# Mutating a minibinder against ThiS

The target is the sulfur carrier protein ThiS.

Target sequence: MQITINGETRSLAEGLDVAGLVAELGLTPDGIAVAVDHAVVARGRWQGRTLDDGAQVEIVTAMQGG

Starting binder sequence: DGEVLAFLQRVTRRAARNESQEQQDAIAFVLKNLFYQNENRIRRENPGISKAALRKELYKVVAELSERFLPKGPGYQDVKAEIEAKAQ

The predicted pose of the binder on its target:
Amino acid sequence: MQITINGETRSLAEGLDVAGLVAELGLTPDGIAVAVDHAVVARGRWQGRTLDDGAQVEIVTAMQGG
Amino acid sequence: DGEVLAFLQRVTRRAARNESQEQQDAIAFVLKNLFYQNENRIRRENPGISKAALRKELYKVVAELSERFLPKGPGYQDVKAEIEAKAQ
């Protein structure tokens, strides 16, 4: 399936969920947030939130202000 | 710019008030960090931007982030006009 991550399209295995995506990208769960098609997905809901073909994913990391 | 962030956080709390606490925290995290990413981008792209001009651009950022990421329930509808007025 093809998904967009922070504006860049990638080919990924069918049936991948948000937890699997985070692991595949080598990201630690701490200090990030995820939105799928602009719906924010709290960390406790990553497992089991399956990504569909064409999903738009934003991965948001902590920023230092100022 | 603290005033604009405080406004974003207030409208975020209003729009997300019926979500679980975990969901409210995640929404707030997204909006705050994307706000900072946009502020940093605007400053980088516009060196020497005045405080007044930056504030104006940041209210437009708030409107975009709000429309994109906030739940669209009654809480959002209560603040939508105020968000749009600030971004005019």

Every structure and outcome here reflects how a computer model sees the interface, and none comes from an experiment.

## Binder helix 3

Q: The starting design is our first baseline, and its A52, on helix 3, has no consistent contact with the target. What does A52->E do?

A: The mutation is predicted to be neutral. Glutamate finds no lasting partner either, probably because the position lies away from the interface. The baseline keeps A52.

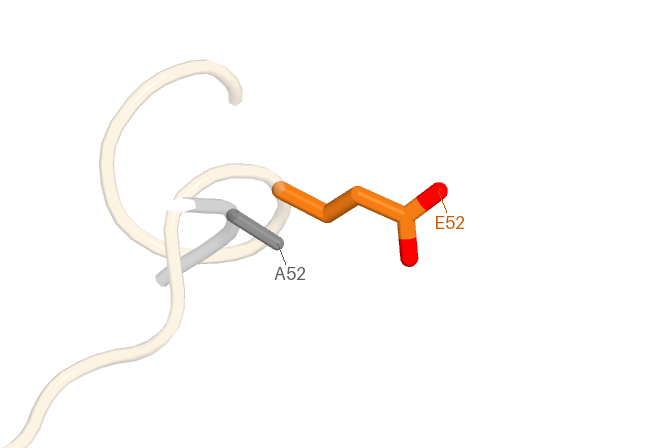
Binder A52->E, with no target residue near enough to draw; close-ups show the old side chain in gray, the new one in orange and target residues in blue. Here and below, any dashes link polar atoms that lie close in one sampled model; some don't hold up in repeat predictions, and the text doesn't count them.

Q: Further along that helix, binder F69 rests against target A35 and H38. What comes of adding a hydroxyl with F69->Y?

A: A predicted gain, and this variant becomes the baseline. Tyrosine gives up A35, stays against H38 and forms a hydrogen bond with target E58. The hydroxyl likely lets an aromatic ring engage a polar neighbor as well.

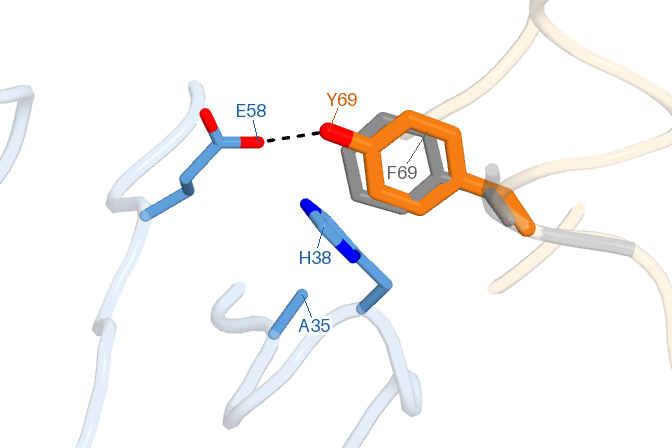
Binder F69->Y with target A35, H38 and E58.

## Binder helix 2 across the target's strands and loops

Q: Binder E22 touches target A42 and hydrogen-bonds to the backbone of G44. What if E22->K reverses its charge?

A: The predicted loss is large, so E22 stays. The binder can no longer be placed reliably on the target, leaving no new contacts to interpret. A carboxylate can accept a hydrogen bond from a backbone NH, which lysine's amine cannot, so an anchor may be gone.

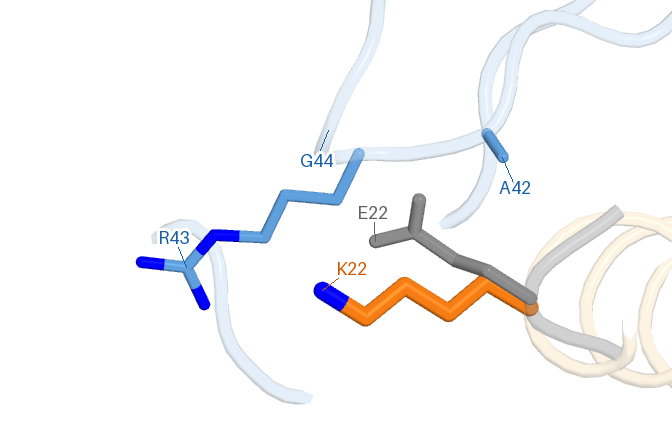
Binder E22->K with target A42, R43 and G44.

Q: Binder N33 lies against target A62 and M63 and hydrogen-bonds to the M63 backbone. How does N33->A fare?

A: It is predicted to be harmful and is not kept. The alanine touches target V60 instead, which apparently does not make up for the lost hold on the loop.

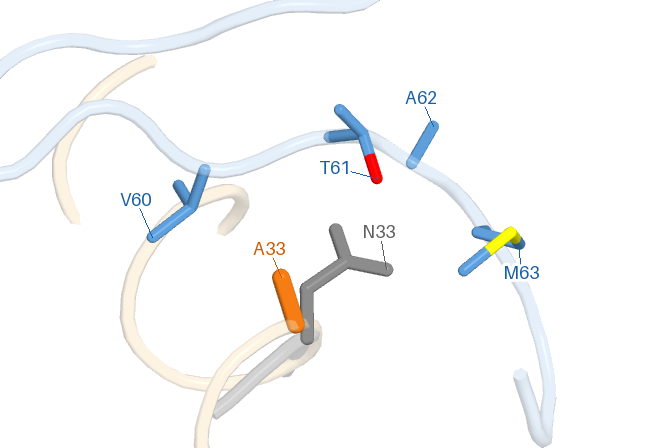
Binder N33->A with target V60, T61, A62 and M63.

Q: The methyl group of binder A26 meets target A42. What happens with the longer, polar side chain of A26->Q?

A: Predicted affinity is much lower, and A26 remains. Glutamine still touches A42, so the contacts alone do not explain the drop. The helix may sit too close to the target here to accommodate it comfortably.

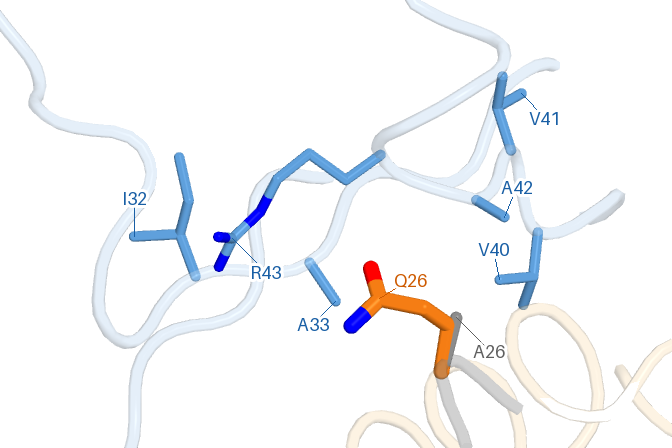
Binder A26->Q with target I32, A33 and V40 through R43.

Q: Return to binder N33, with its contacts to target A62 and M63 and its backbone hydrogen bond. What does the hydrophobic replacement N33->M do?

A: This mutation is predicted to be deleterious, leaving the baseline unchanged. Methionine lies along target V60, T61 and A62, but the hydrogen bond disappears and binder V30 loses touch with V60. With both a small and a large nonpolar residue falling short, asparagine's amide seems to matter.

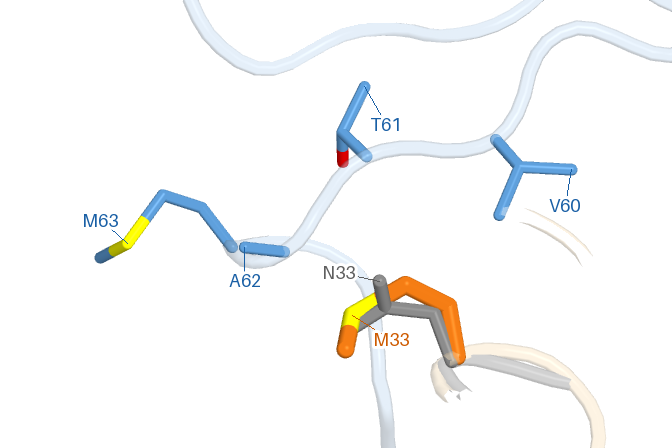
Binder N33->M with target V60, T61, A62 and M63.

Q: Binder V30 sits against target V40 and V60. What is the effect of one more carbon, V30->I?

A: A large predicted loss, so the variant is dropped. Isoleucine keeps both partners and adds target A33, while binder F29 loses V60. Its particular branched shape may fit poorly and disturb that neighbor, though the contacts hardly account for so steep a fall.

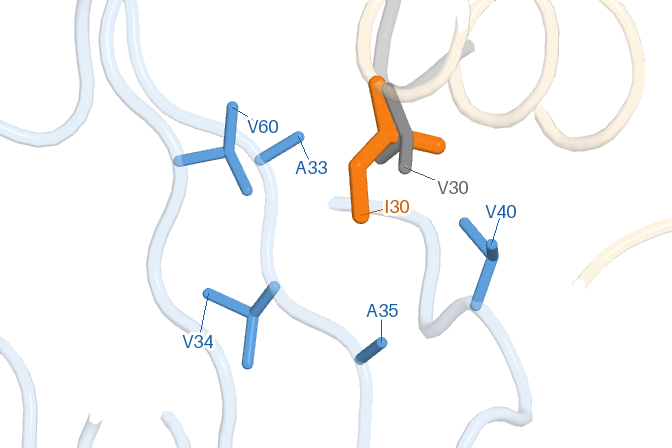
Binder V30->I with target A33, V34, A35, V40 and V60.

Q: Binder L34 makes a hydrophobic contact with target V60. What follows when L34->K puts a charge there?

A: Predicted affinity is higher, and K34 joins the baseline. Lysine forms a salt bridge with target E58; meanwhile binder N33 gains target V60 and binder F29 loses target G31. A polar side chain plausibly suits the surroundings of an acidic residue better than leucine does.

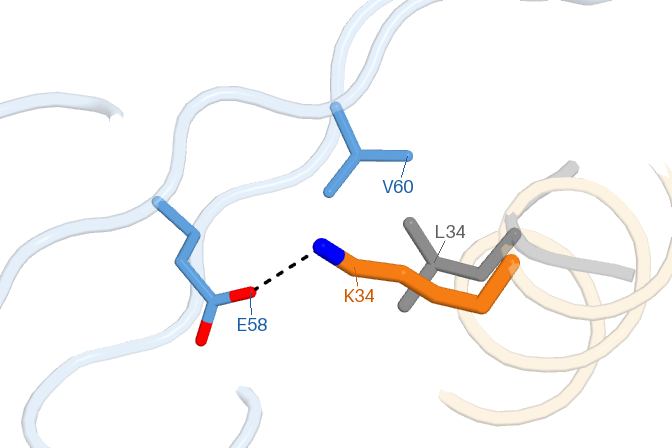
Binder L34->K with target E58 and V60.

Q: Binder Q23 touches target A42 and hydrogen-bonds to the backbone of V40 and A42. How does the similarly shaped Q23->E compare?

A: It is predicted to be harmful, and Q23 is retained. Glutamate still touches A42 and gains a salt bridge with target R45, but the backbone bonds vanish. An amide can both donate and accept hydrogen bonds, whereas a carboxylate only accepts, and the new charge pair seems a poor trade.

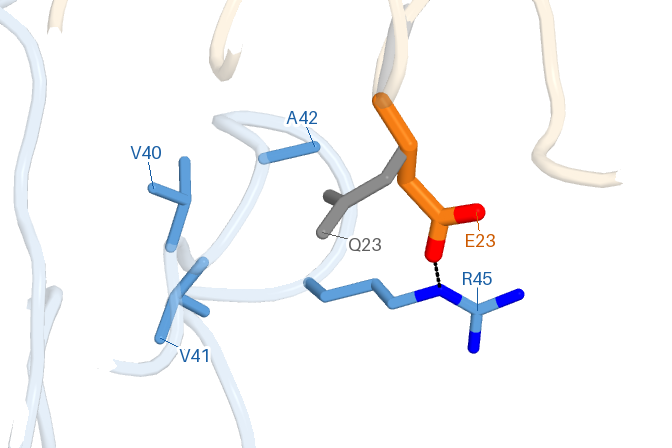
Binder Q23->E with target V40, V41, A42 and R45.

Q: Binder Y36 leans on the target's tail at M63, Q64 and G65. What happens when Y36->N removes the ring?

A: The mutation is predicted to be harmless but brings no gain, so Y36 stays. Asparagine has no persistent target contact, suggesting that the ring's contacts with this probably flexible tail contribute little.

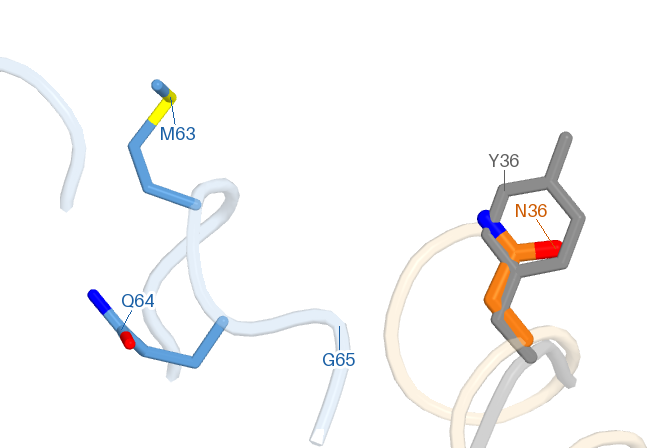
Binder Y36->N with target M63, Q64 and G65.

Q: Binder E22 still meets target A42 and bonds to the G44 backbone. What about the uncharged, branched E22->V?

A: Predicted affinity is far lower, and the baseline stands. Valine only grazes A42 and has no side-chain group for hydrogen bonding. Losing the link to G44 thus appears costly even without a charge reversal.

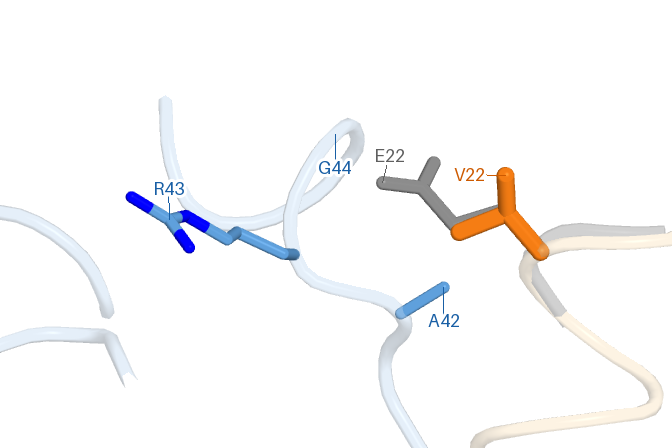
Binder E22->V with target A42, R43 and G44.

Q: Binder F29 covers target I32, A33, V60, T61 and A62. How does another hydrophobic residue do in F29->L?

A: The result is a predicted loss, so F29 is kept. Leucine reaches the same residues, but binder V30 loses target V60, and binder N33 loses A62 and moves its backbone bond from target M63 to T61. Binder E22 also picks up target R43. The ring may help seat the whole helix.

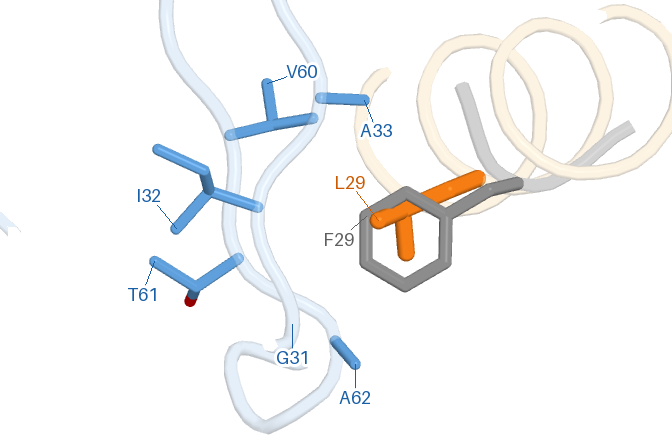
Binder F29->L with target G31 through A33 and V60 through A62.

Q: Binder Q23 contacts target A42 and bonds to the backbone there and at V40. What does Q23->M, similar in length but nonpolar, do?

A: It is predicted to be deleterious and is set aside. Methionine touches V40 and A42 without hydrogen bonds, and binder A26 comes away from A42. Both replacements of Q23 lose the backbone bonds, making that the likely common cause.

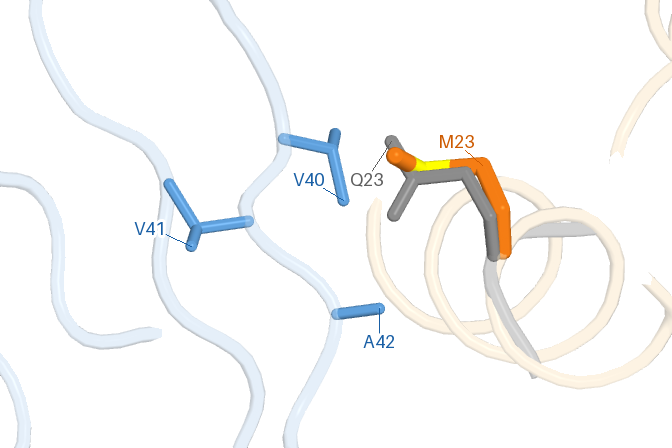
Binder Q23->M with target V40, V41 and A42.

## Around target H38 and E58

Q: On helix 3, binder R68 lies against target H38. What changes with R68->K?

A: Predicted affinity is about the same, and R68 remains. Lysine also meets H38, so either long, positive side chain seems to serve.

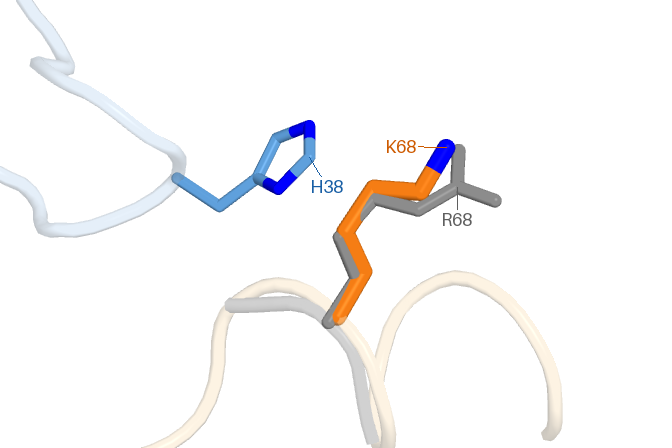
Binder R68->K with target H38.

Q: Binder K34 forms its salt bridge with target E58. What does the short, uncharged side chain of K34->T do?

A: This variant is predicted to be neutral, and the baseline keeps K34. Threonine lacks the salt bridge and only brushes target V60. Binder F29 regains target G31, and binder N33 trades target V60 for T61. The earlier gain may therefore owe more to replacing leucine with something polar than to the charge pair.

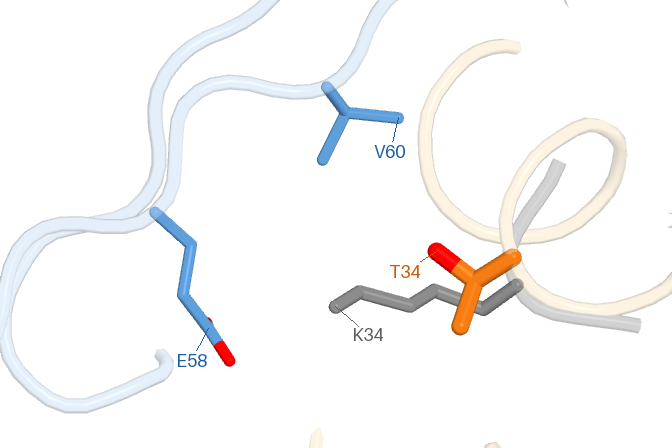
Binder K34->T with target E58 and V60.

## The binder face from position 22 to 30

Q: The ring of binder F29 spans target I32, A33 and V60 through A62. What if F29->A trims it to a methyl group?

A: Predicted affinity is lower, so the ring stays. Alanine reaches only A62. As with leucine, binder V30 loses target V60, while binder N33 loses A62 and shifts its bond from target M63 to T61. The repeated pattern suggests that F29 positions its neighbors.

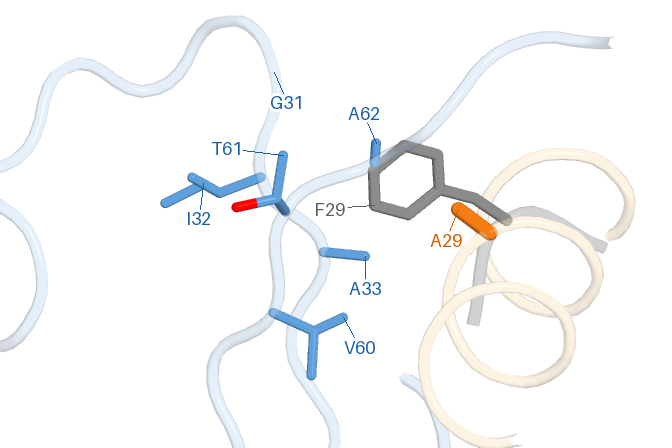
Binder F29->A with target G31 through A33 and V60 through A62.

Q: Consider binder E22 again, against target A42 and bonded to the G44 backbone. How does the shorter, polar E22->N fare?

A: It is a predicted loss, milder than with lysine or valine, and E22 is retained. Asparagine scarcely reaches A42 and makes no bond to G44. Polarity alone seems insufficient without glutamate's reach or charge.

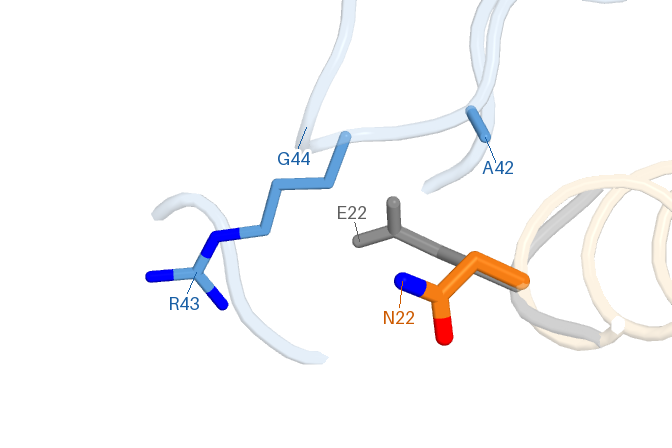
Binder E22->N with target A42, R43 and G44.

Q: Binder V30 contacts target V40 and V60. What happens when V30->F places an aromatic ring there?

A: The mutation is predicted to be beneficial and enters the baseline. Phenylalanine keeps both partners and extends over target A33, V34, A35 and E58. Binder F29 gains target G31 and binder K34 gains V60, while binder Q23 loses its close packing with target A42 but keeps its hydrogen bonds. A flat ring, unbranched at the beta carbon, probably lies across these strands in a way isoleucine cannot.

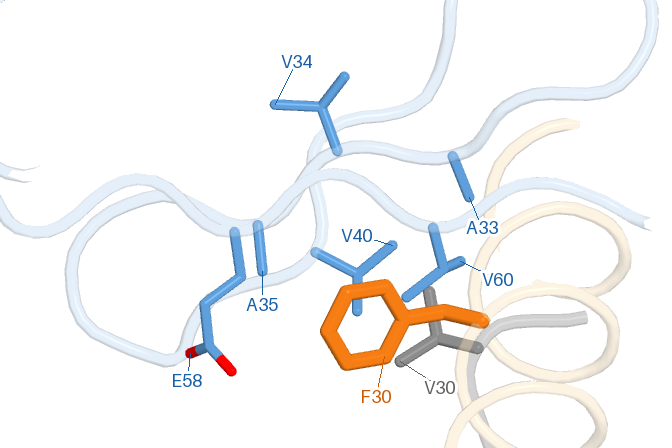
Binder V30->F with target A33, V34, A35, V40, E58 and V60.

## The whole interface

The best design combines F69->Y, L34->K and V30->F. Its predicted affinity is far higher than that of the starting binder, and its interface is modelled with confidence.

Final binder sequence: DGEVLAFLQRVTRRAARNESQEQQDAIAFFLKNKFYQNENRIRRENPGISKAALRKELYKVVAELSERYLPKGPGYQDVKAEIEAKAQ

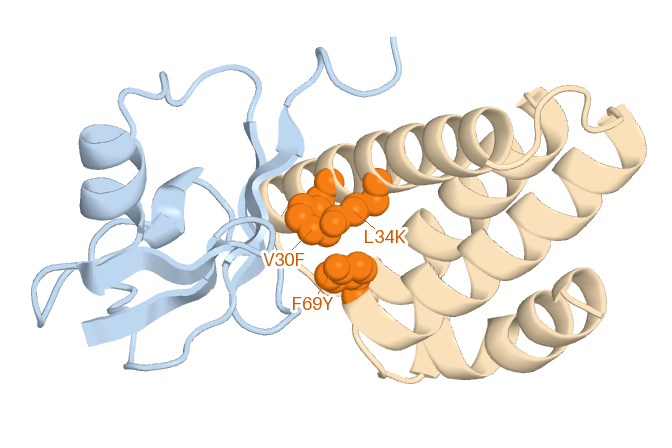
The final complex, with the target in pale blue, the binder in pale orange and the side chains that differ from the start as orange spheres.

The predictions favor a helix that lays aromatic rings at binder positions 29 and 30 over the target's hydrophobic surface around A33, V40 and V60. Beside them, they favor side chains that bond to target backbone: glutamate at 22 for G44, and glutamine at 23 for V40 and A42. A small alanine suits binder position 26, and asparagine is preferred at 33, although its backbone bond is absent from the final model.

Near target H38 and E58, the predictions favor a polar residue at binder position 34, with lysine and threonine about equal, and tyrosine at 69. That tyrosine ends up against target A35 and H38 without its bond to E58, so the source of its advantage is uncertain. Binder positions 36, 52 and 68 tolerate the mutations tried.

The binder changes to avoid, by these predictions, are shrinking F29, putting isoleucine at 30 or glutamine at 26, making 33 nonpolar, and giving up the backbone hydrogen bonds of E22 or Q23, even in exchange for a salt bridge.